# Tuning a nanobody against a bacterial dehydrogenase

The target, from a bacterial NAD(P)-dependent dehydrogenase of the short-subunit alcohol dehydrogenase family: MKTLTVIITGASTGIGRAIAALFLEQGHNVVINAAHENNLITAFNELGLHHQLAMVAGDISNISTGKLLVETAVARFGAVDVLVNNAGIFEAKPFLEVDEAYLDRFLNINLKGTFFTTQAAIT

The starting binder, a 122-residue nanobody: QVQLQESGGGLVQAGGSLRLSCAASGTSFRILGSGWYRQAPGKERELVASILSNGRTKYADSVKGRFTISRDNAKNTVYLQMNSLKPEDTAVYYCAVAPLERRPPVIGELYWGQGTQVTVSS

Co-folded model of the target and the binder:
Amino acid sequence: MKTLTVIITGASTGIGRAIAALFLEQGHNVVINAAHENNLITAFNELGLHHQLAMVAGDISNISTGKLLVETAVARFGAVDVLVNNAGIFEAKPFLEVDEAYLDRFLNINLKGTFFTTQAAIT
Amino acid sequence: QVQLQESGGGLVQAGGSLRLSCAASGTSFRILGSGWYRQAPGKERELVASILSNGRTKYADSVKGRFTISRDNAKNTVYLQMNSLKPEDTAVYYCAVAPLERRPPVIGELYWGQGTQVTVSS
Repeated sequence: MKTLTVIITGASTGIGRAIAALFLEQGHNVVINAAHENNLITAFNELGLHHQLAMVAGDISNISTGKLLVETAVARFGAVDVLVNNAGIFEAKPFLEVDEAYLDRFLNINLKGTFFTTQAAIT
Repeated sequence: QVQLQESGGGLVQAGGSLRLSCAASGTSFRILGSGWYRQAPGKERELVASILSNGRTKYADSVKGRFTISRDNAKNTVYLQMNSLKPEDTAVYYCAVAPLERRPPVIGELYWGQGTQVTVSS
């Protein structure tokens, strides 16, 4: 069975972390990412001292984060086979209370971050 | 960049003891976890023991009760005390360290030592 290299964004908690654990259990290489360094470090530790695991802290809204994720996966594991675009933010806010900065934050993470992370992974 | 200095390997008779050491050095970093892997000829590398920054340890079933992992955080050094050695413990032992540099970009991954041979004769 071929060993895959999987990048998972938003992997410090919840569904993303569960996906990371499952790929590691199946013998695959995993690079986890999250914006908050301390949360990502906690996830890295709880996944164990695993030789197939790497982490990259960074906000996917920043184009350099996606580039670094791909560079790390290639440098450490030699490939990128799967990208799980799990990162995103969700907050319920009354419609009339949404200002431009708040909306831009959602767009930058959920749309722009996903786009450029995928772009980096394809190249 | 993290540099790893391994020591303590060698030839020992069955029933004997060895203590492996691995010192991590370099510019400003902290250690997320440390451990020892081993690889016998024709075998895949396997985890022998690990110790995480929170103090949690793991041991391979084949070494439980005989091997003890410990660390000295002031020296960034991890130790593997190997007692009651058996010929099947013969392998190249690799120190593994997951450093975290204090400055961006924040990347965590395992770094490996060059390996130290442990040979247990019957």

The site on the target spans a helix bearing E37, I41, F44 and N45, a loop from G48 to H51, a strand from M55 to A57, and another helix bearing L68 and R76. Numbering is sequential along each chain and follows no antibody scheme.

All structures and outcomes here are computed rather than measured, so real binding may differ. Each mutant is compared with the parent sequence, the best design up to that point.

## S28G/L110F

Problem: What happens when CDR1 serine 28 becomes glycine and CDR3 leucine 110 becomes phenylalanine?

Solution: Predicted affinity rises sharply, and both changes carry forward. F110 keeps leucine's contacts with target L49 and H51 and adds H50, while position 28 makes no lasting contact either way. Binder Y37 trades its hydrogen bond to the target's L49 backbone for one to H51. A broad aromatic ring plausibly suits this histidine-bearing loop, but the two changes are not tested separately.

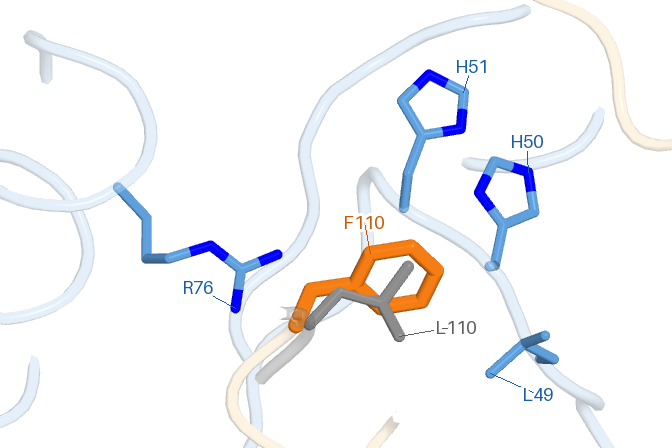
L110F beside target L49, H50, H51 and R76, with the old side chain gray, the new one orange and target residues blue. Only one of the repeated predictions is pictured each time, with dashes for its possible hydrogen bonds; the text counts only contacts that most of the models share.

## I107V

Problem: How does shortening CDR3 isoleucine 107 to valine affect the design?

Solution: The mutant underperforms badly in silico. In the parent sequence, I107 lies against target E37, L40 and M55 and shares a backbone hydrogen bond with M55. Valine only grazes M55, L68 and T72, and binder L52 loses target F44 and G48. The longer side chain may help seat the loop.

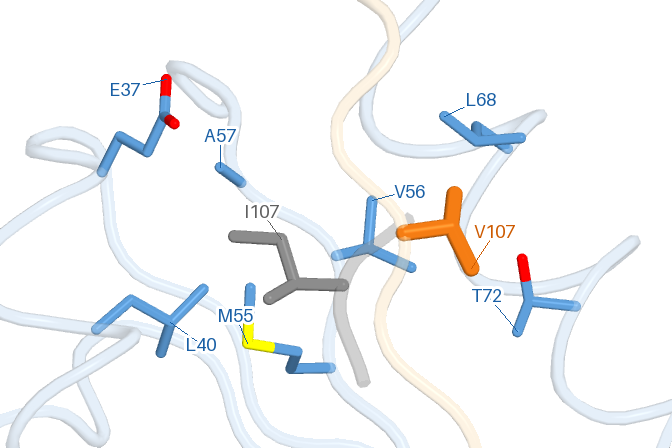
I107V with target E37, L40, M55, V56, A57, L68 and T72.

## G35R

Problem: What does arginine do in place of CDR1 glycine 35?

Solution: The change is computed to be highly unfavorable. Glycine sits just within reach of target L49, and with arginine the nanobody cannot be placed reliably. A long, charged side chain probably fits poorly beside that leucine.

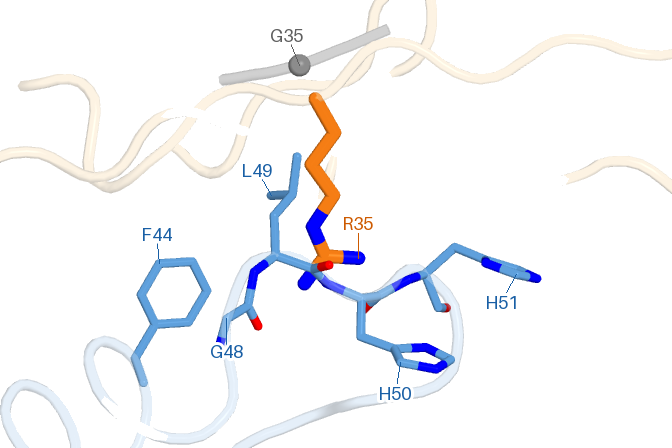
G35R laid onto the parent's pose, with target F44, G48, L49, H50 and H51.

## R102P

Problem: How does proline compare with arginine at CDR3 position 102?

Solution: It is predicted to stabilize the complex and joins the parent sequence. Neither residue holds a contact with the target. Elsewhere, binder R30 gains a salt bridge to target E37, P105 meets E37 and I107 meets F44, while L32 loses target I41, and P105 and V106 lose L68. Proline restricts the backbone, so it may act through the shape of the loop.

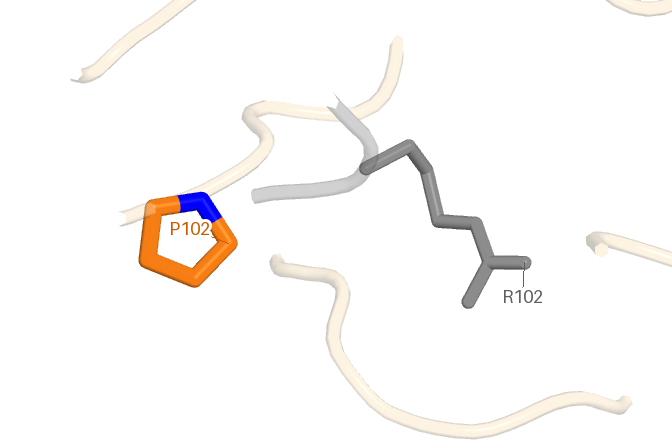
R102P with the old binder laid onto the new pose and no target residue near enough to draw.

## P104M/G108S

Problem: What follows from putting methionine at 104 and serine at 108 in CDR3?

Solution: Predicted affinity falls. P104 rests against target L68, whereas methionine only brushes E37. Serine keeps glycine's backbone hydrogen bond to target R76. Binder P105 shifts from target E37 and A57 to L68, and I107 loses F44. Replacing proline and glycine alters backbone preferences, and either change could be responsible.

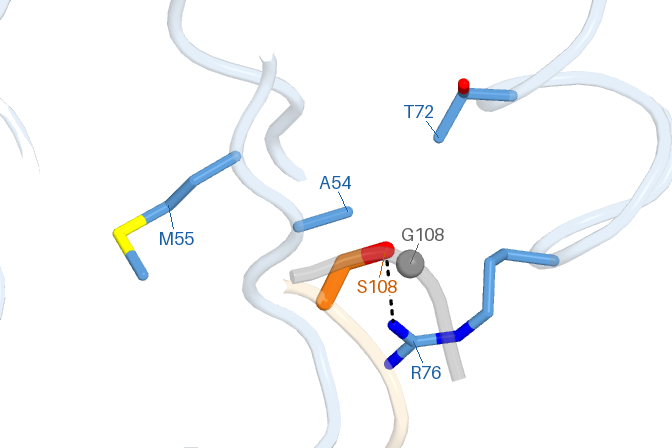
G108S with target A54, M55, T72 and R76.

## R30L/L32R

Problem: What if arginine 30 and leucine 32 trade places in CDR1?

Solution: The predicted effect is strongly negative. In the parent sequence, R30 pairs with the acidic target E37 and L32 leans on target F44. The mutant yields no dependable binding arrangement. The swap appears to mismatch both positions, removing a charge partner and bringing a charge to a hydrophobic patch, though their separate costs are unknown.

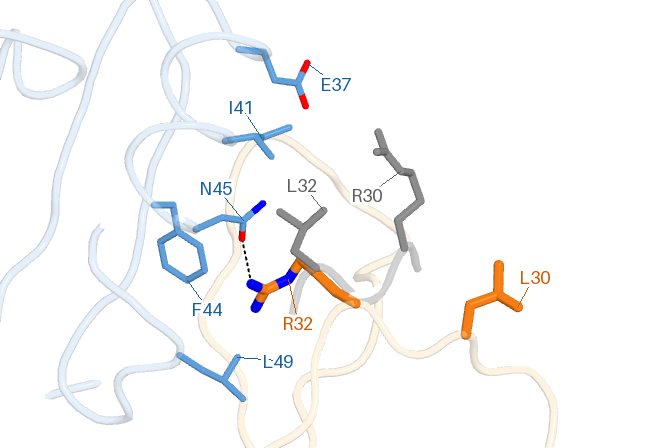
R30L/L32R with target E37, I41, F44, N45 and L49.

## L32S/F110W

Problem: How does the design respond to serine at CDR1 position 32 and tryptophan at CDR3 position 110?

Solution: The pair is predicted to destabilize the complex severely. L32 normally meets target F44, and F110 meets L49, H50, H51 and R76, but the mutant's placement is too uncertain to read. Serine may give up hydrophobic contact, tryptophan may be too bulky, or both.

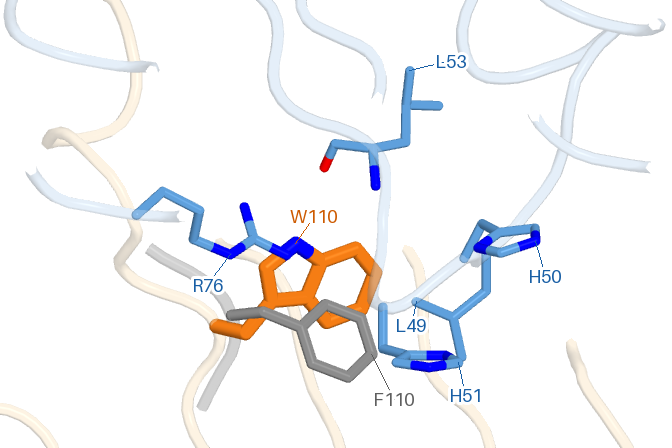
F110W laid onto the parent's pose, with target L49, H50, H51, L53 and R76.

## G33M

Problem: What is the effect of methionine in place of CDR1 glycine 33?

Solution: Predicted affinity falls steeply. Glycine lightly touches target F44 and L49, and no convincing complex emerges with methionine. There may be little room for a side chain here, or the backbone may need glycine's freedom.

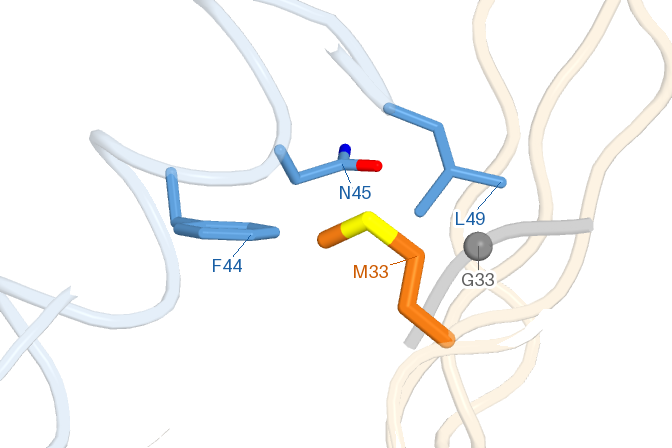
G33M with target F44, N45 and L49.

## L52F/F110P

Problem: What comes of phenylalanine at CDR2 position 52 together with proline at CDR3 position 110?

Solution: This mutant underperforms in silico by a wide margin. Position 52 keeps target F44 and G48 but loses N45. P110 retains only L49, giving up H50, H51 and R76, and binder Y37 moves its hydrogen bond from target H51 back to the L49 backbone. Reduced coverage of the target loop is a plausible cost, but both changes may contribute.

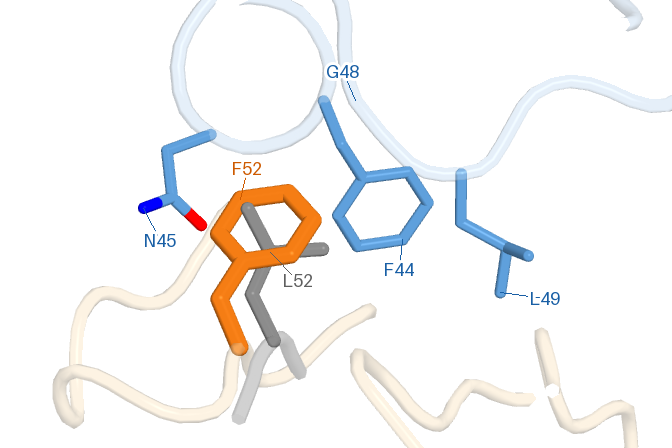
L52F with target F44, N45, G48 and L49.

## L52A

Problem: How does alanine compare with leucine at CDR2 position 52?

Solution: It is computed to be very unfavorable. Leucine spans target F44, N45 and G48, while alanine reaches only N45. Binder L32 also loses F44, and R56 loses its hydrogen bond to the N45 backbone. New hydrogen bonds from binder S53 and Y37 apparently cannot make up for the lost hydrophobic packing.

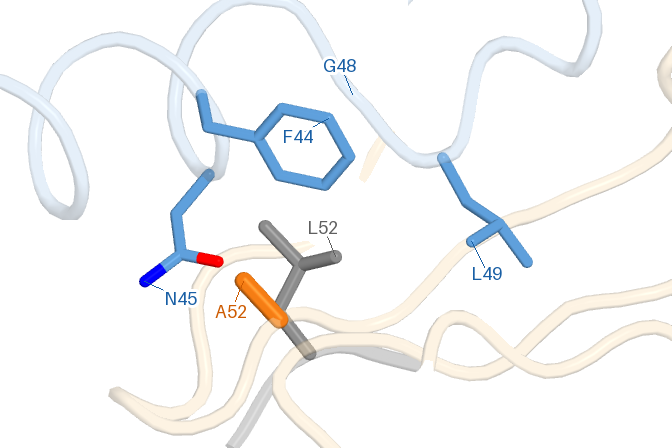
L52A with target F44, N45, G48 and L49.

## P99A

Problem: What happens when CDR3 proline 99 becomes alanine?

Solution: The predicted effect is positive, and the change is kept. Position 99 has no persistent target contact before or after. Binder L32 gains target M55, V106 gains E37, and P105 leaves E37 and A57 for L68, losing a backbone hydrogen bond. Alanine may let the loop settle differently, but these exchanges alone do not explain the gain.

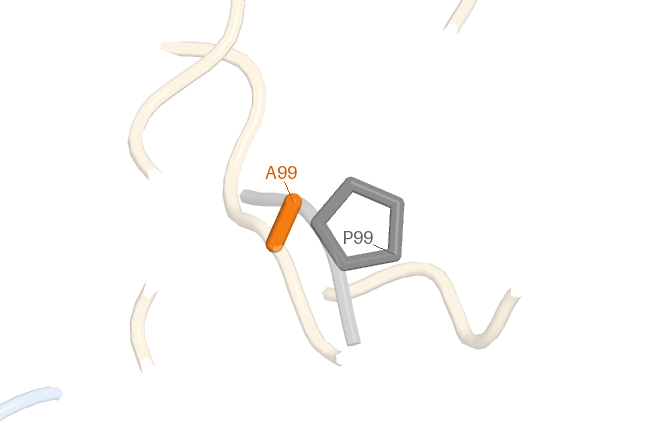
P99A, with no target residue near enough to draw.

## S53V

Problem: What does valine do in place of CDR2 serine 53?

Solution: Predicted affinity is essentially unchanged, so the parent sequence keeps serine. Serine only skims target N45 and valine makes no regular contact, which suggests a peripheral position.

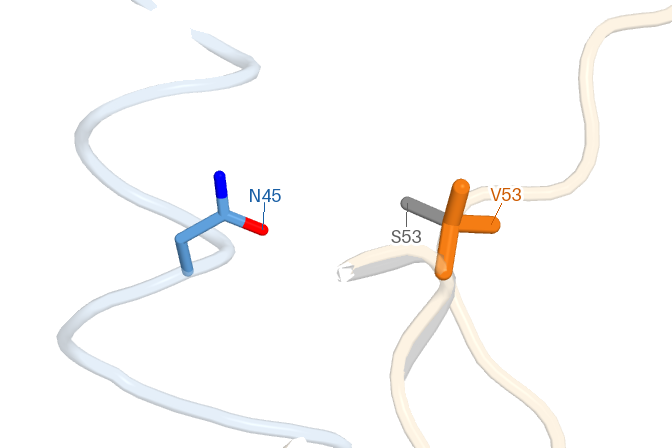
S53V with target N45.

## G33L

Problem: How does leucine fare at CDR1 position 33?

Solution: It is predicted to destabilize the complex greatly. Glycine's light touch on target F44 and L49 gives way to an unresolved binding mode. As with methionine, hydrophobic character is not enough, which points to a limit on space or backbone shape.

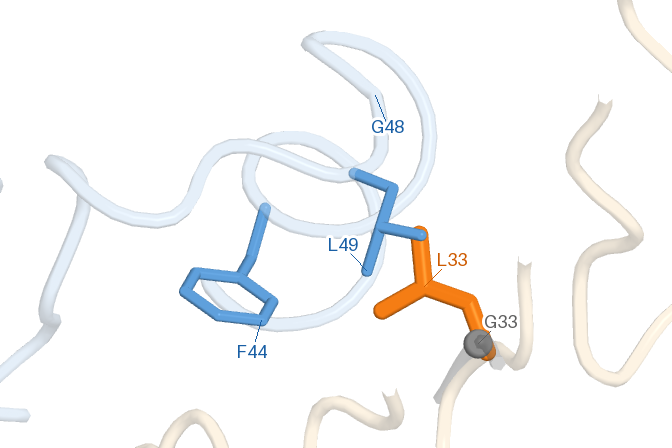
G33L with target F44, G48 and L49.

## L52F

Problem: What does phenylalanine at CDR2 position 52 do on its own?

Solution: Predicted affinity falls a long way. The ring meets target F44, N45 and G48 just as leucine does, so its own contacts do not explain the result. Binder L32 loses target M55, and the contact with target A57 passes from V106 to P105. The larger ring may nudge the interface out of position.

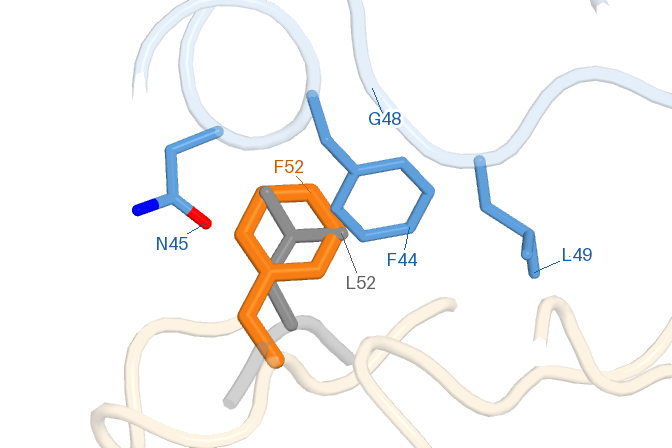
L52F alone, with target F44, N45, G48 and L49.

## G35A/I107P

Problem: What results from alanine at CDR1 position 35 and proline at CDR3 position 107?

Solution: The combination is computed to be strongly unfavorable. Alanine presses on target L49, which glycine only grazes, and position 107 moves from target L68 to T72. Binder L52 and A98 gain L49, but S50 loses it, L52 loses G48 and V106 loses E37. Crowding around L49 or a distorted CDR3 could each account for the drop.

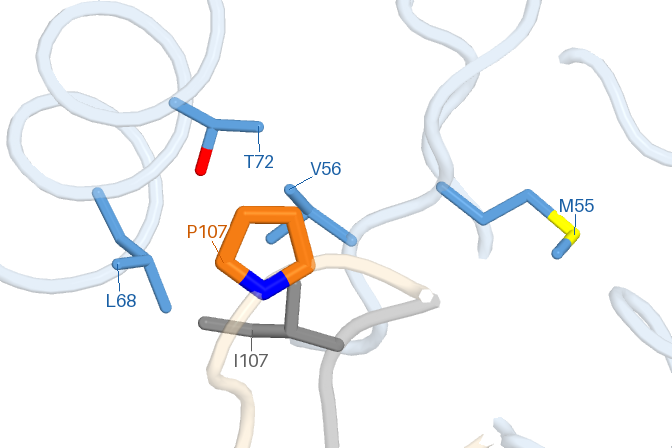
I107P with target M55, V56, L68 and T72.

## S28G/P99A/R102P/L110F

The best design carries these four changes and far outperforms the starting nanobody in silico, with a confidently predicted interface.

Its sequence: QVQLQESGGGLVQAGGSLRLSCAASGTGFRILGSGWYRQAPGKERELVASILSNGRTKYADSVKGRFTISRDNAKNTVYLQMNSLKPEDTAVYYCAVAALEPRPPVIGEFYWGQGTQVTVSS

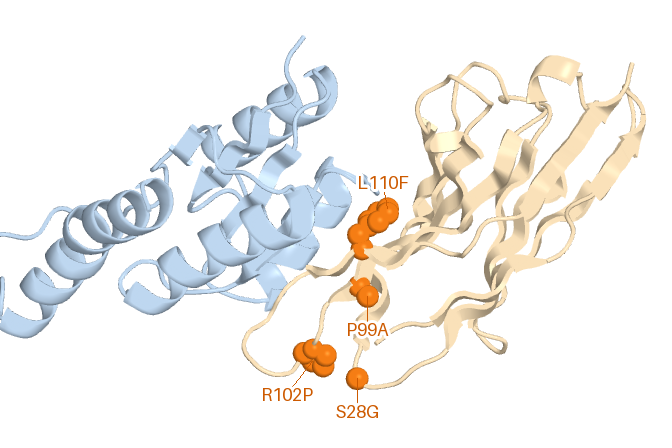
The whole final complex, with the target pale blue, the binder pale orange and side chains that differ from the start as orange spheres.

## What this target wants

The predictions favor closely fitted hydrophobic side chains around target I41 and F44, supplied by binder L32, L52, A98 and L100. Size appears critical at 52, where alanine and phenylalanine both fall far short of leucine. Polar contacts flank this patch: binder R30 pairs with target E37, and R56 hydrogen-bonds to the N45 backbone.

Against the target's L49 to H51 loop, the favored design uses aromatic Y37, F110 and W112, with the small S50 beside L49. Phenylalanine looks best at 110, though every change there comes paired with another. Along the target strand, binder V106 and G108 make backbone hydrogen bonds to A57 and M55, while P105 and I107 meet target L68. Isoleucine is preferred to valine at 107. A99 and P102 are favored without steady contacts of their own, probably through CDR3 shape.

The predictions argue against bulky replacements for glycines 33 and 35 and against resizing L52. Less certainly, since the evidence comes from paired changes, they also disfavor polar or charged residues at 32 and proline at 107 or 110.